Q: The target is an archaeal DUF86 domain-containing protein: MGLNKQLRDVLEQLIDDTIMQSADFVNIARSFRPLVSNDADFALGIAVGEIIGGFYNYFTVMNRRVMNQEELLEMYYIIRGRAEEMKRAILGT

The starting binder is this nanobody: QVQLVESGGALVQPGGSLRLSCAASGFTVSRYGMSWYRQAPGKEREWVAAIRSRGNRTSYEDSVKGRFTISRDDARNTVYLQMNSLKPEDTAVYYCARLMSAFFFLSLYWGQGTQVTVSS

Predicted starting complex, target first:
Amino acid sequence: MGLNKQLRDVLEQLIDDTIMQSADFVNIARSFRPLVSNDADFALGIAVGEIIGGFYNYFTVMNRRVMNQEELLEMYYIIRGRAEEMKRAILGT
Amino acid sequence: QVQLVESGGALVQPGGSLRLSCAASGFTVSRYGMSWYRQAPGKEREWVAAIRSRGNRTSYEDSVKGRFTISRDDARNTVYLQMNSLKPEDTAVYYCARLMSAFFFLSLYWGQGTQVTVSS
Repeated sequence: MGLNKQLRDVLEQLIDDTIMQSADFVNIARSFRPLVSNDADFALGIAVGEIIGGFYNYFTVMNRRVMNQEELLEMYYIIRGRAEEMKRAILGT
Repeated sequence: QVQLVESGGALVQPGGSLRLSCAASGFTVSRYGMSWYRQAPGKEREWVAAIRSRGNRTSYEDSVKGRFTISRDDARNTVYLQMNSLKPEDTAVYYCARLMSAFFFLSLYWGQGTQVTVSS
């Protein structure tokens, strides 16, 4: 069994929130110059990392257990399915 | 400073309707995921409905789908739950919640709740 409907909705909202904060991730990426050569890819990495970390912690607190393999794979699938949208938001910053 | 104040809970007959309001202060409701939960006596708090921050996309727990509608009024900074065709099993304290995210942290911020009682 994968993520239930409520958890999927929370994950989708977290992705929406992250997209709205794209400028913050771009600013962080720029502060790593010249160590980081591709600001957009680095900013996307920070954004995806925040989503994974935030959702994993939320899941663990709310369910009093860690995600199993099916749940993790579904989380990755949902995030991957919106990755191009996230990158476009970053590039338009 | 963040505050959620629910109102509109009442005693209503089966088949009746109510509209709950969640007045928000200290933040703009359109920028956050907003949701309604409910808790019946002796039971865990359960998710009812959510509205996403962009596009006004909504989702519902199966038992309320088609009867309940979540919406928001950005001008009044308020989230609503329109409840139609109410049943005794809808009796609960209804809570408004904001989804909070900050640096690898995700949680819910709750209001104080409003009592809905569906009884003959």

A: Every structure and binding outcome here is computed rather than measured.

Q: Numbering each chain sequentially, what does mutating the binder's phenylalanine 104 to glycine do?

A: This candidate is predicted to bind better and becomes the baseline. In CDR3, Phe104 lies against target Gly49, Glu50 and Gly53, whereas glycine only grazes that helix. Binder Arg54 gains a salt bridge to target Asp16, but the local contacts don't explain the improvement.

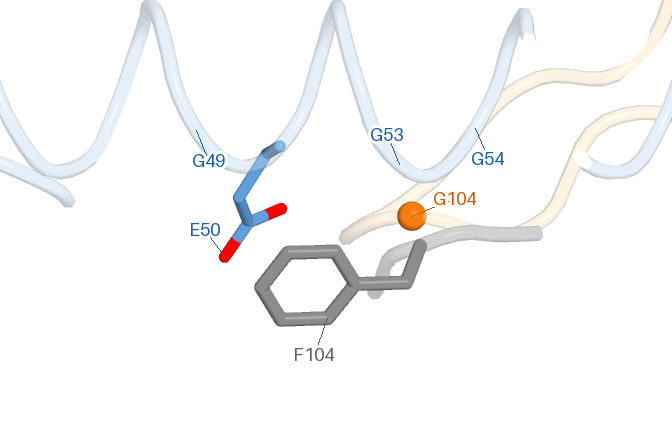
Phenylalanine 104 (gray) to glycine (orange), with target Gly49, Glu50, Gly53 and Gly54 (blue). Dashes in these pictures mark polar contacts in a single prediction; the text goes by what most predictions agree on, which may be fewer bonds.

Q: What about serine 53 to arginine, serine 101 to lysine and leucine 108 to tryptophan?

A: Together they are predicted to be advantageous, and all are kept. Arg53 in CDR2 trades hydrogen bonds with target Gln13 for contact with Asp16. In CDR3, Ser101 hydrogen-bonds to target Asp17, while the longer lysine runs along Leu14 and Thr18, hydrogen-bonds to Gln21 and pairs with the negative Glu50. Trp108 replaces marginal contacts with packing against target Val10 and a hydrogen bond to Tyr58. No single mutation can take the credit.

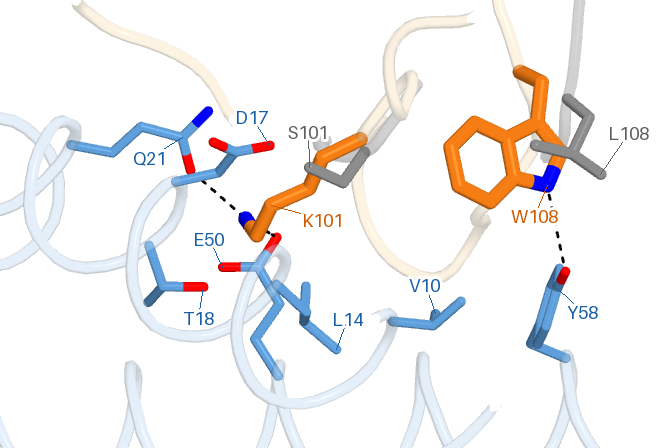
Serine 101 to lysine and leucine 108 to tryptophan, with target Val10, Gln21, Glu50 and Tyr58.

Q: And tyrosine 32 to phenylalanine, arginine 57 to lysine and phenylalanine 103 to glutamine?

A: They are predicted to be very damaging, so the baseline stays. Position 32 in CDR1 loses target Asp17 and Met20, and position 103 loses Glu50. Neither residue at 57 makes a lasting contact.

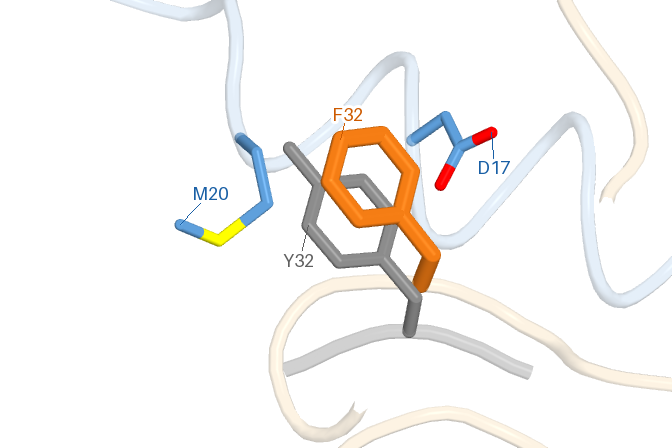
Tyrosine 32 to phenylalanine, with target Asp17 and Met20.

Q: How do arginine 31 to lysine, methionine 100 to asparagine and phenylalanine 103 to glutamine fare?

A: They are predicted to stabilize the complex and join the baseline. Position 31 still brushes target Met20, 100 has no stable partner, and 103 loosens against Glu50, so the contacts offer no explanation. Gln103 being acceptable here suggests that the previous setback comes from position 32 or 57.

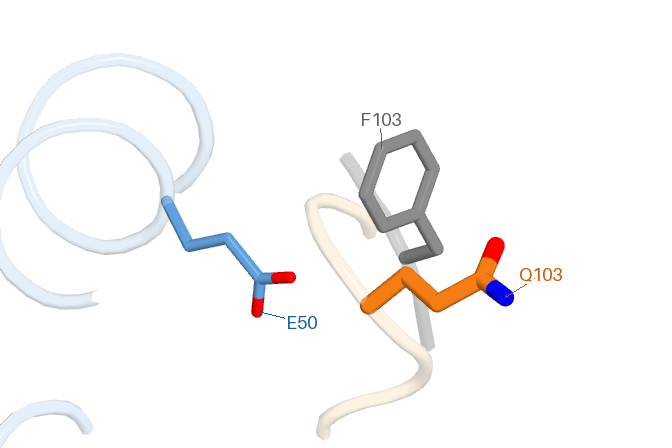
Phenylalanine 103 to glutamine, with target Glu50.

Q: What about lysine 31 to valine, arginine 53 to lysine and lysine 101 to tyrosine?

A: This candidate is predicted to bind far worse and is dropped. It has no reliable placement on the target, so its contacts are unknown. Tyrosine cannot reproduce Lys101's salt bridge to target Glu50, which may contribute.

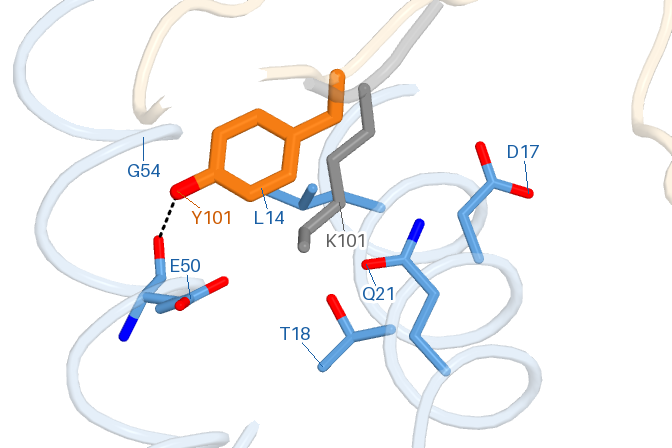
Lysine 101 to tyrosine, with target Leu14, Gln21 and Glu50.

Q: And arginine 53 to serine, lysine 101 to glycine and glutamine 103 to phenylalanine?

A: They are predicted to destabilize the complex greatly and are discarded. No trustworthy arrangement emerges. Removing the positive side chains that meet target Asp16 and Glu50 is a plausible cause.

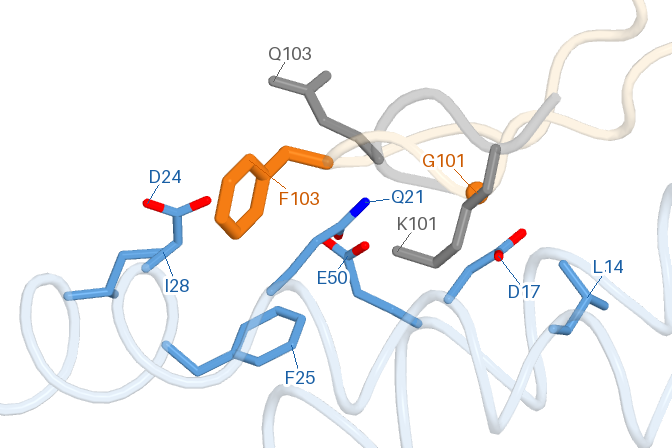
Lysine 101 to glycine and glutamine 103 to phenylalanine, with target Asp17, Phe25 and Glu50.

Q: What follows from glycine 33 to serine, lysine 101 to serine and glycine 104 to phenylalanine?

A: Binding is predicted to be far worse, and the baseline holds. Ser33 in CDR1 rests against target Gln13, and Phe104 against Glu50 and Gly53. However, Ser101 offers only a hydrogen bond to target Asp17 in place of lysine's network, and binder Leu99 loses target Leu14.

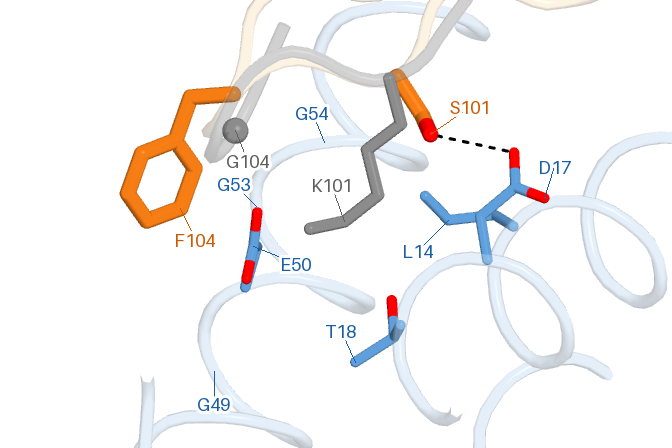
Lysine 101 to serine and glycine 104 to phenylalanine, with target Asp17, Glu50 and Gly53.

Q: What does asparagine 56 to glycine do?

A: It is predicted to be advantageous and is carried forward. Neither residue steadily touches the target, but nearby binder Arg53 gains a salt bridge to target Asp16. Glycine's flexible backbone may let CDR2 settle more favorably.

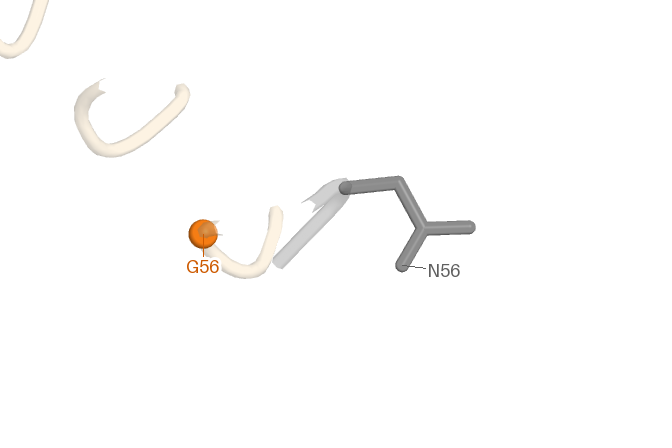
Asparagine 56 to glycine, with the old binder laid onto the new pose and no target residue close enough to draw.

Q: And lysine 101 to serine alone?

A: It is predicted to bind worse, so lysine stays. Serine only skims target Leu14 and Asp17, giving up the Thr18 packing, Gln21 hydrogen bonds and Glu50 salt bridge. This isolates position 101 and suggests that the site suits a long chain with a positive tip.

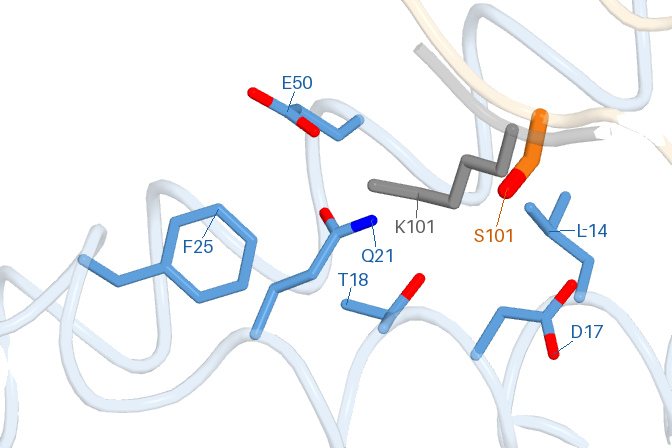
Lysine 101 to serine, with target Leu14, Asp17, Thr18, Gln21 and Glu50.

Q: How about arginine 52 to threonine?

A: The mutation is predicted to be highly damaging and is rejected. Arg52 in CDR2 lies against target Glu12 and forms a salt bridge with Asp16; threonine holds neither. Arginine's reach and charge seem to suit this acidic patch despite target Arg82 nearby. New polar contacts appear elsewhere, but binder Trp108 loses its hydrogen bond to target Tyr58.

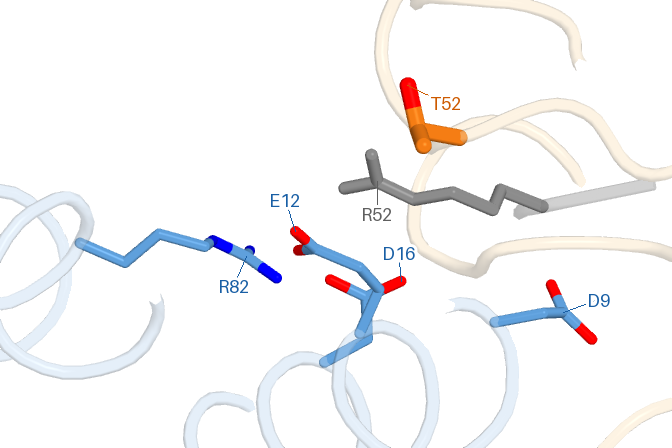
Arginine 52 to threonine, with target Asp9, Glu12, Asp16 and Arg82.

Q: What about lysine 101 to serine, glutamine 103 to arginine and glycine 104 to phenylalanine?

A: They are predicted to destabilize the complex and are not kept. Arg103 takes over the salt bridge to target Glu50, Phe104 meets Glu50 and Gly53, and Ser101 hydrogen-bonds to Asp17. These apparently cannot replace Lys101's contacts and the lost bridge from binder Arg53 to target Asp16.

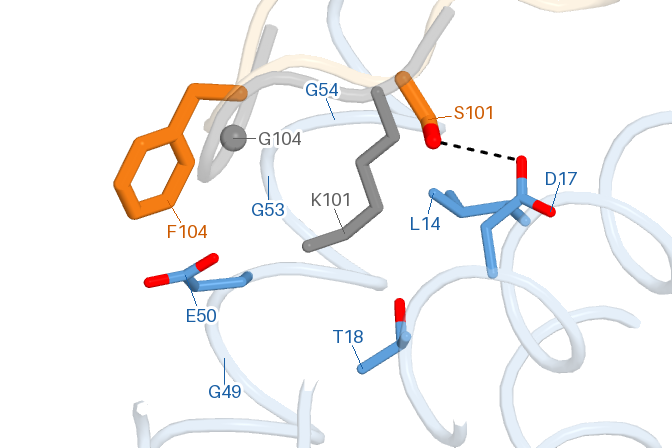
Lysine 101 to serine and glycine 104 to phenylalanine, with target Leu14, Asp17 and Glu50.

Q: And glycine 104 to tyrosine?

A: It is predicted to be tolerated, with no clear change, so the baseline keeps glycine. The ring adds packing against target Glu50 and Gly53, while binder Lys101 loses its backbone hydrogen bond with target Gln21. An aromatic ring seems to fit here without net benefit.

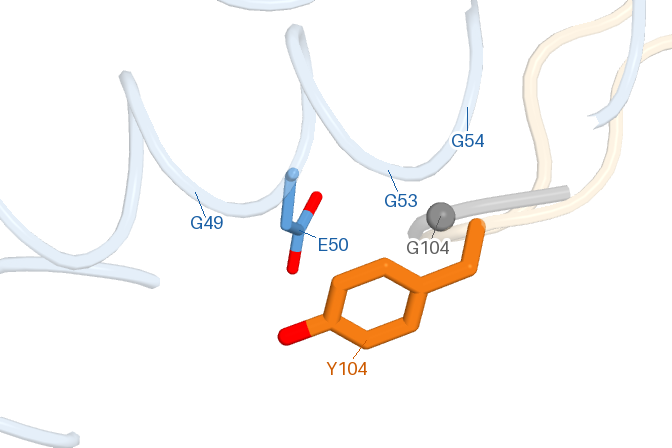
Glycine 104 to tyrosine, with target Gly49, Glu50, Gly53 and Gly54.

Q: How do tyrosine 32 to histidine, leucine 99 to histidine and glycine 104 to tyrosine fare?

A: The candidate is predicted to bind far worse and is set aside. Its position on the target is uncertain. Since Tyr104 alone is tolerated, suspicion falls on the histidines, more polar replacements for residues that cover target Met20 and Leu14.

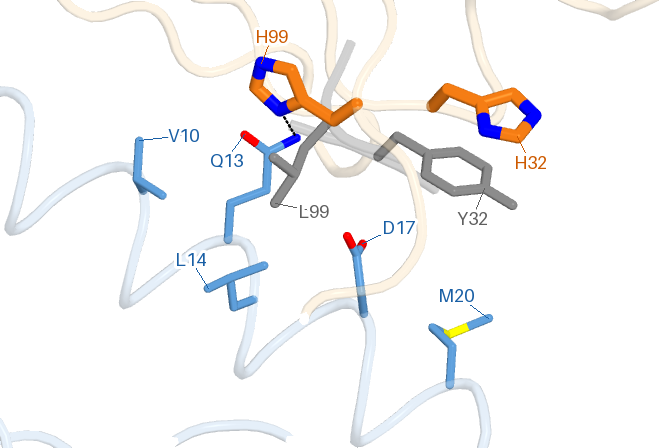
Leucine 99 to histidine and tyrosine 32 to histidine, with target Gln13, Leu14 and Met20.

Q: What about arginine 53 to serine, lysine 101 to serine and glutamine 103 to arginine?

A: They are predicted to be damaging, leaving the baseline unchanged. Ser53 gives up salt bridges to target Asp16 and Glu85, and Ser101 makes only a hydrogen bond to Asp17. Arg103's new bridge to target Asp24 apparently does not compensate.

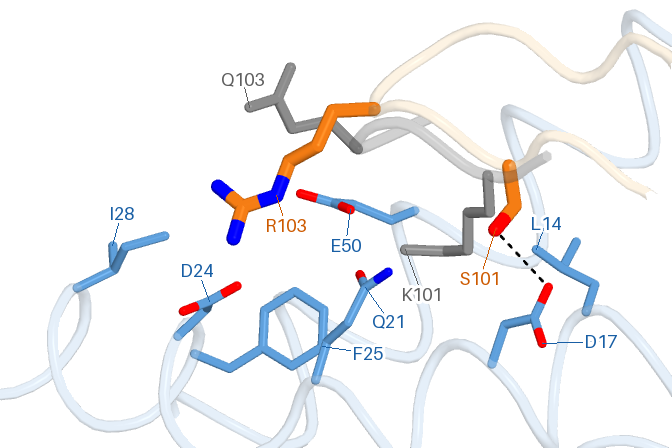
Lysine 101 to serine and glutamine 103 to arginine, with target Asp17, Asp24 and Glu50.

Q: What does tryptophan 108 to phenylalanine do?

A: It is predicted to destabilize the complex severely, so tryptophan remains. Phenylalanine still touches target Tyr58 but loses the hydrogen bond to it and the packing against Val10. Tryptophan's larger ring and its NH donor probably both matter.

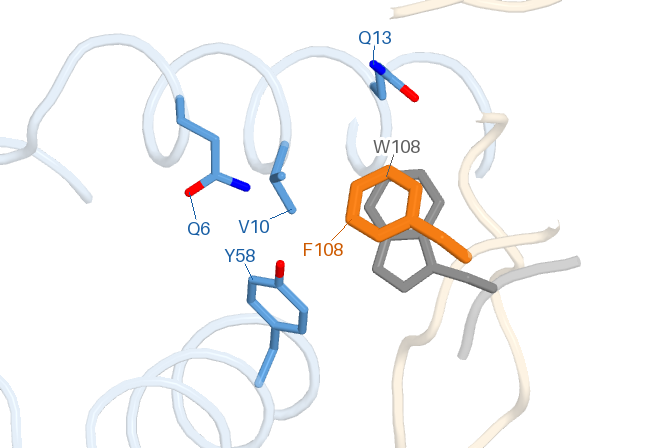
Tryptophan 108 to phenylalanine, with target Val10 and Tyr58.

Q: And serine 59 to glycine, leucine 99 to phenylalanine and leucine 106 to valine?

A: This candidate is predicted to bind much worse and is dropped. Gly59 loses a faint contact with target Asp9, Phe99 adds Asp17, and Val106 exchanges Gly54 for Val10. Binder Arg53 and Trp108 lose their polar links to target Asp16 and Tyr58, perhaps because the reshaped hydrophobic surface shifts the fit.

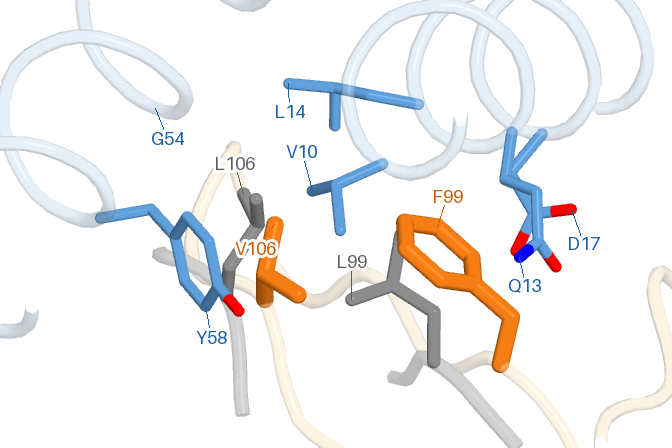
Leucine 99 to phenylalanine and leucine 106 to valine, with target Val10, Leu14 and Tyr58.

Q: How about glycine 33 to histidine, alanine 50 to lysine and arginine 52 to lysine?

A: They are predicted to be very damaging and are rejected. There is no dependable binding geometry to inspect. Larger residues at 33 and 50 might crowd target Gln13, and Lys52 might not preserve arginine's hold on target Glu12 and Asp16.

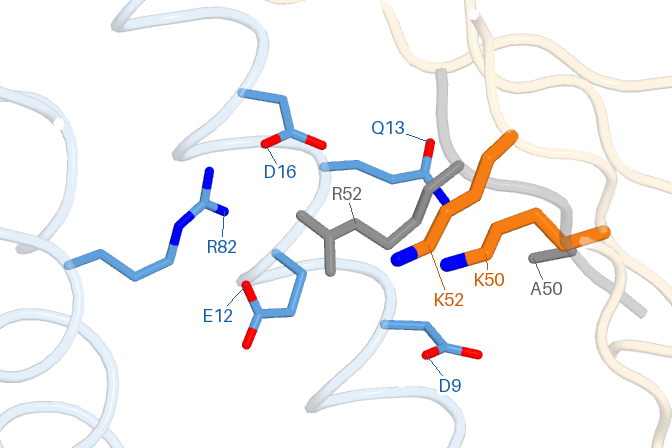
Arginine 52 to lysine and alanine 50 to lysine, with target Asp9, Glu12, Gln13 and Asp16.

Q: Which candidate is best overall?

A: The baseline reached with asparagine 56 to glycine, which also carries Lys31, Arg53, Asn100, Lys101, Gln103, Gly104 and Trp108. It is predicted to bind far better than the start, with moderate confidence in its interface.

Its sequence is: QVQLVESGGALVQPGGSLRLSCAASGFTVSKYGMSWYRQAPGKEREWVAAIRRRGGRTSYEDSVKGRFTISRDDARNTVYLQMNSLKPEDTAVYYCARLNKAQGFLSWYWGQGTQVTVSS

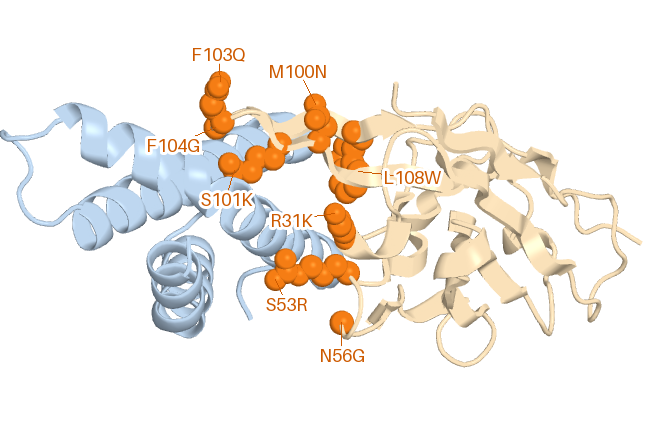
The final complex, with the target pale blue, the binder pale orange and side chains differing from the start as orange spheres.

Q: What does this target want from a binder?

A: The predictions favor long, positive side chains facing its acidic helices: Arg52 at target Glu12 and Asp16, Lys101 reaching target Gln21 and Glu50, and, less certainly, Arg53 at target Asp16 and Glu85. They also favor Trp108 against target Val10 and Tyr58, and glycine at 56.

Binder Leu99 and Leu106 cover target Leu14, and binder Tyr32 covers target Met20, though none is varied alone. Framework Tyr37, Trp47 and Asp62 hold target Lys5 and Gln6 but are untested.

The predictions argue against shortening binder residues 52, 101 or 108 and, more tentatively, against replacing those leucines or crowding positions 33 and 50. An aromatic ring at 104 adds contact without improving predicted binding.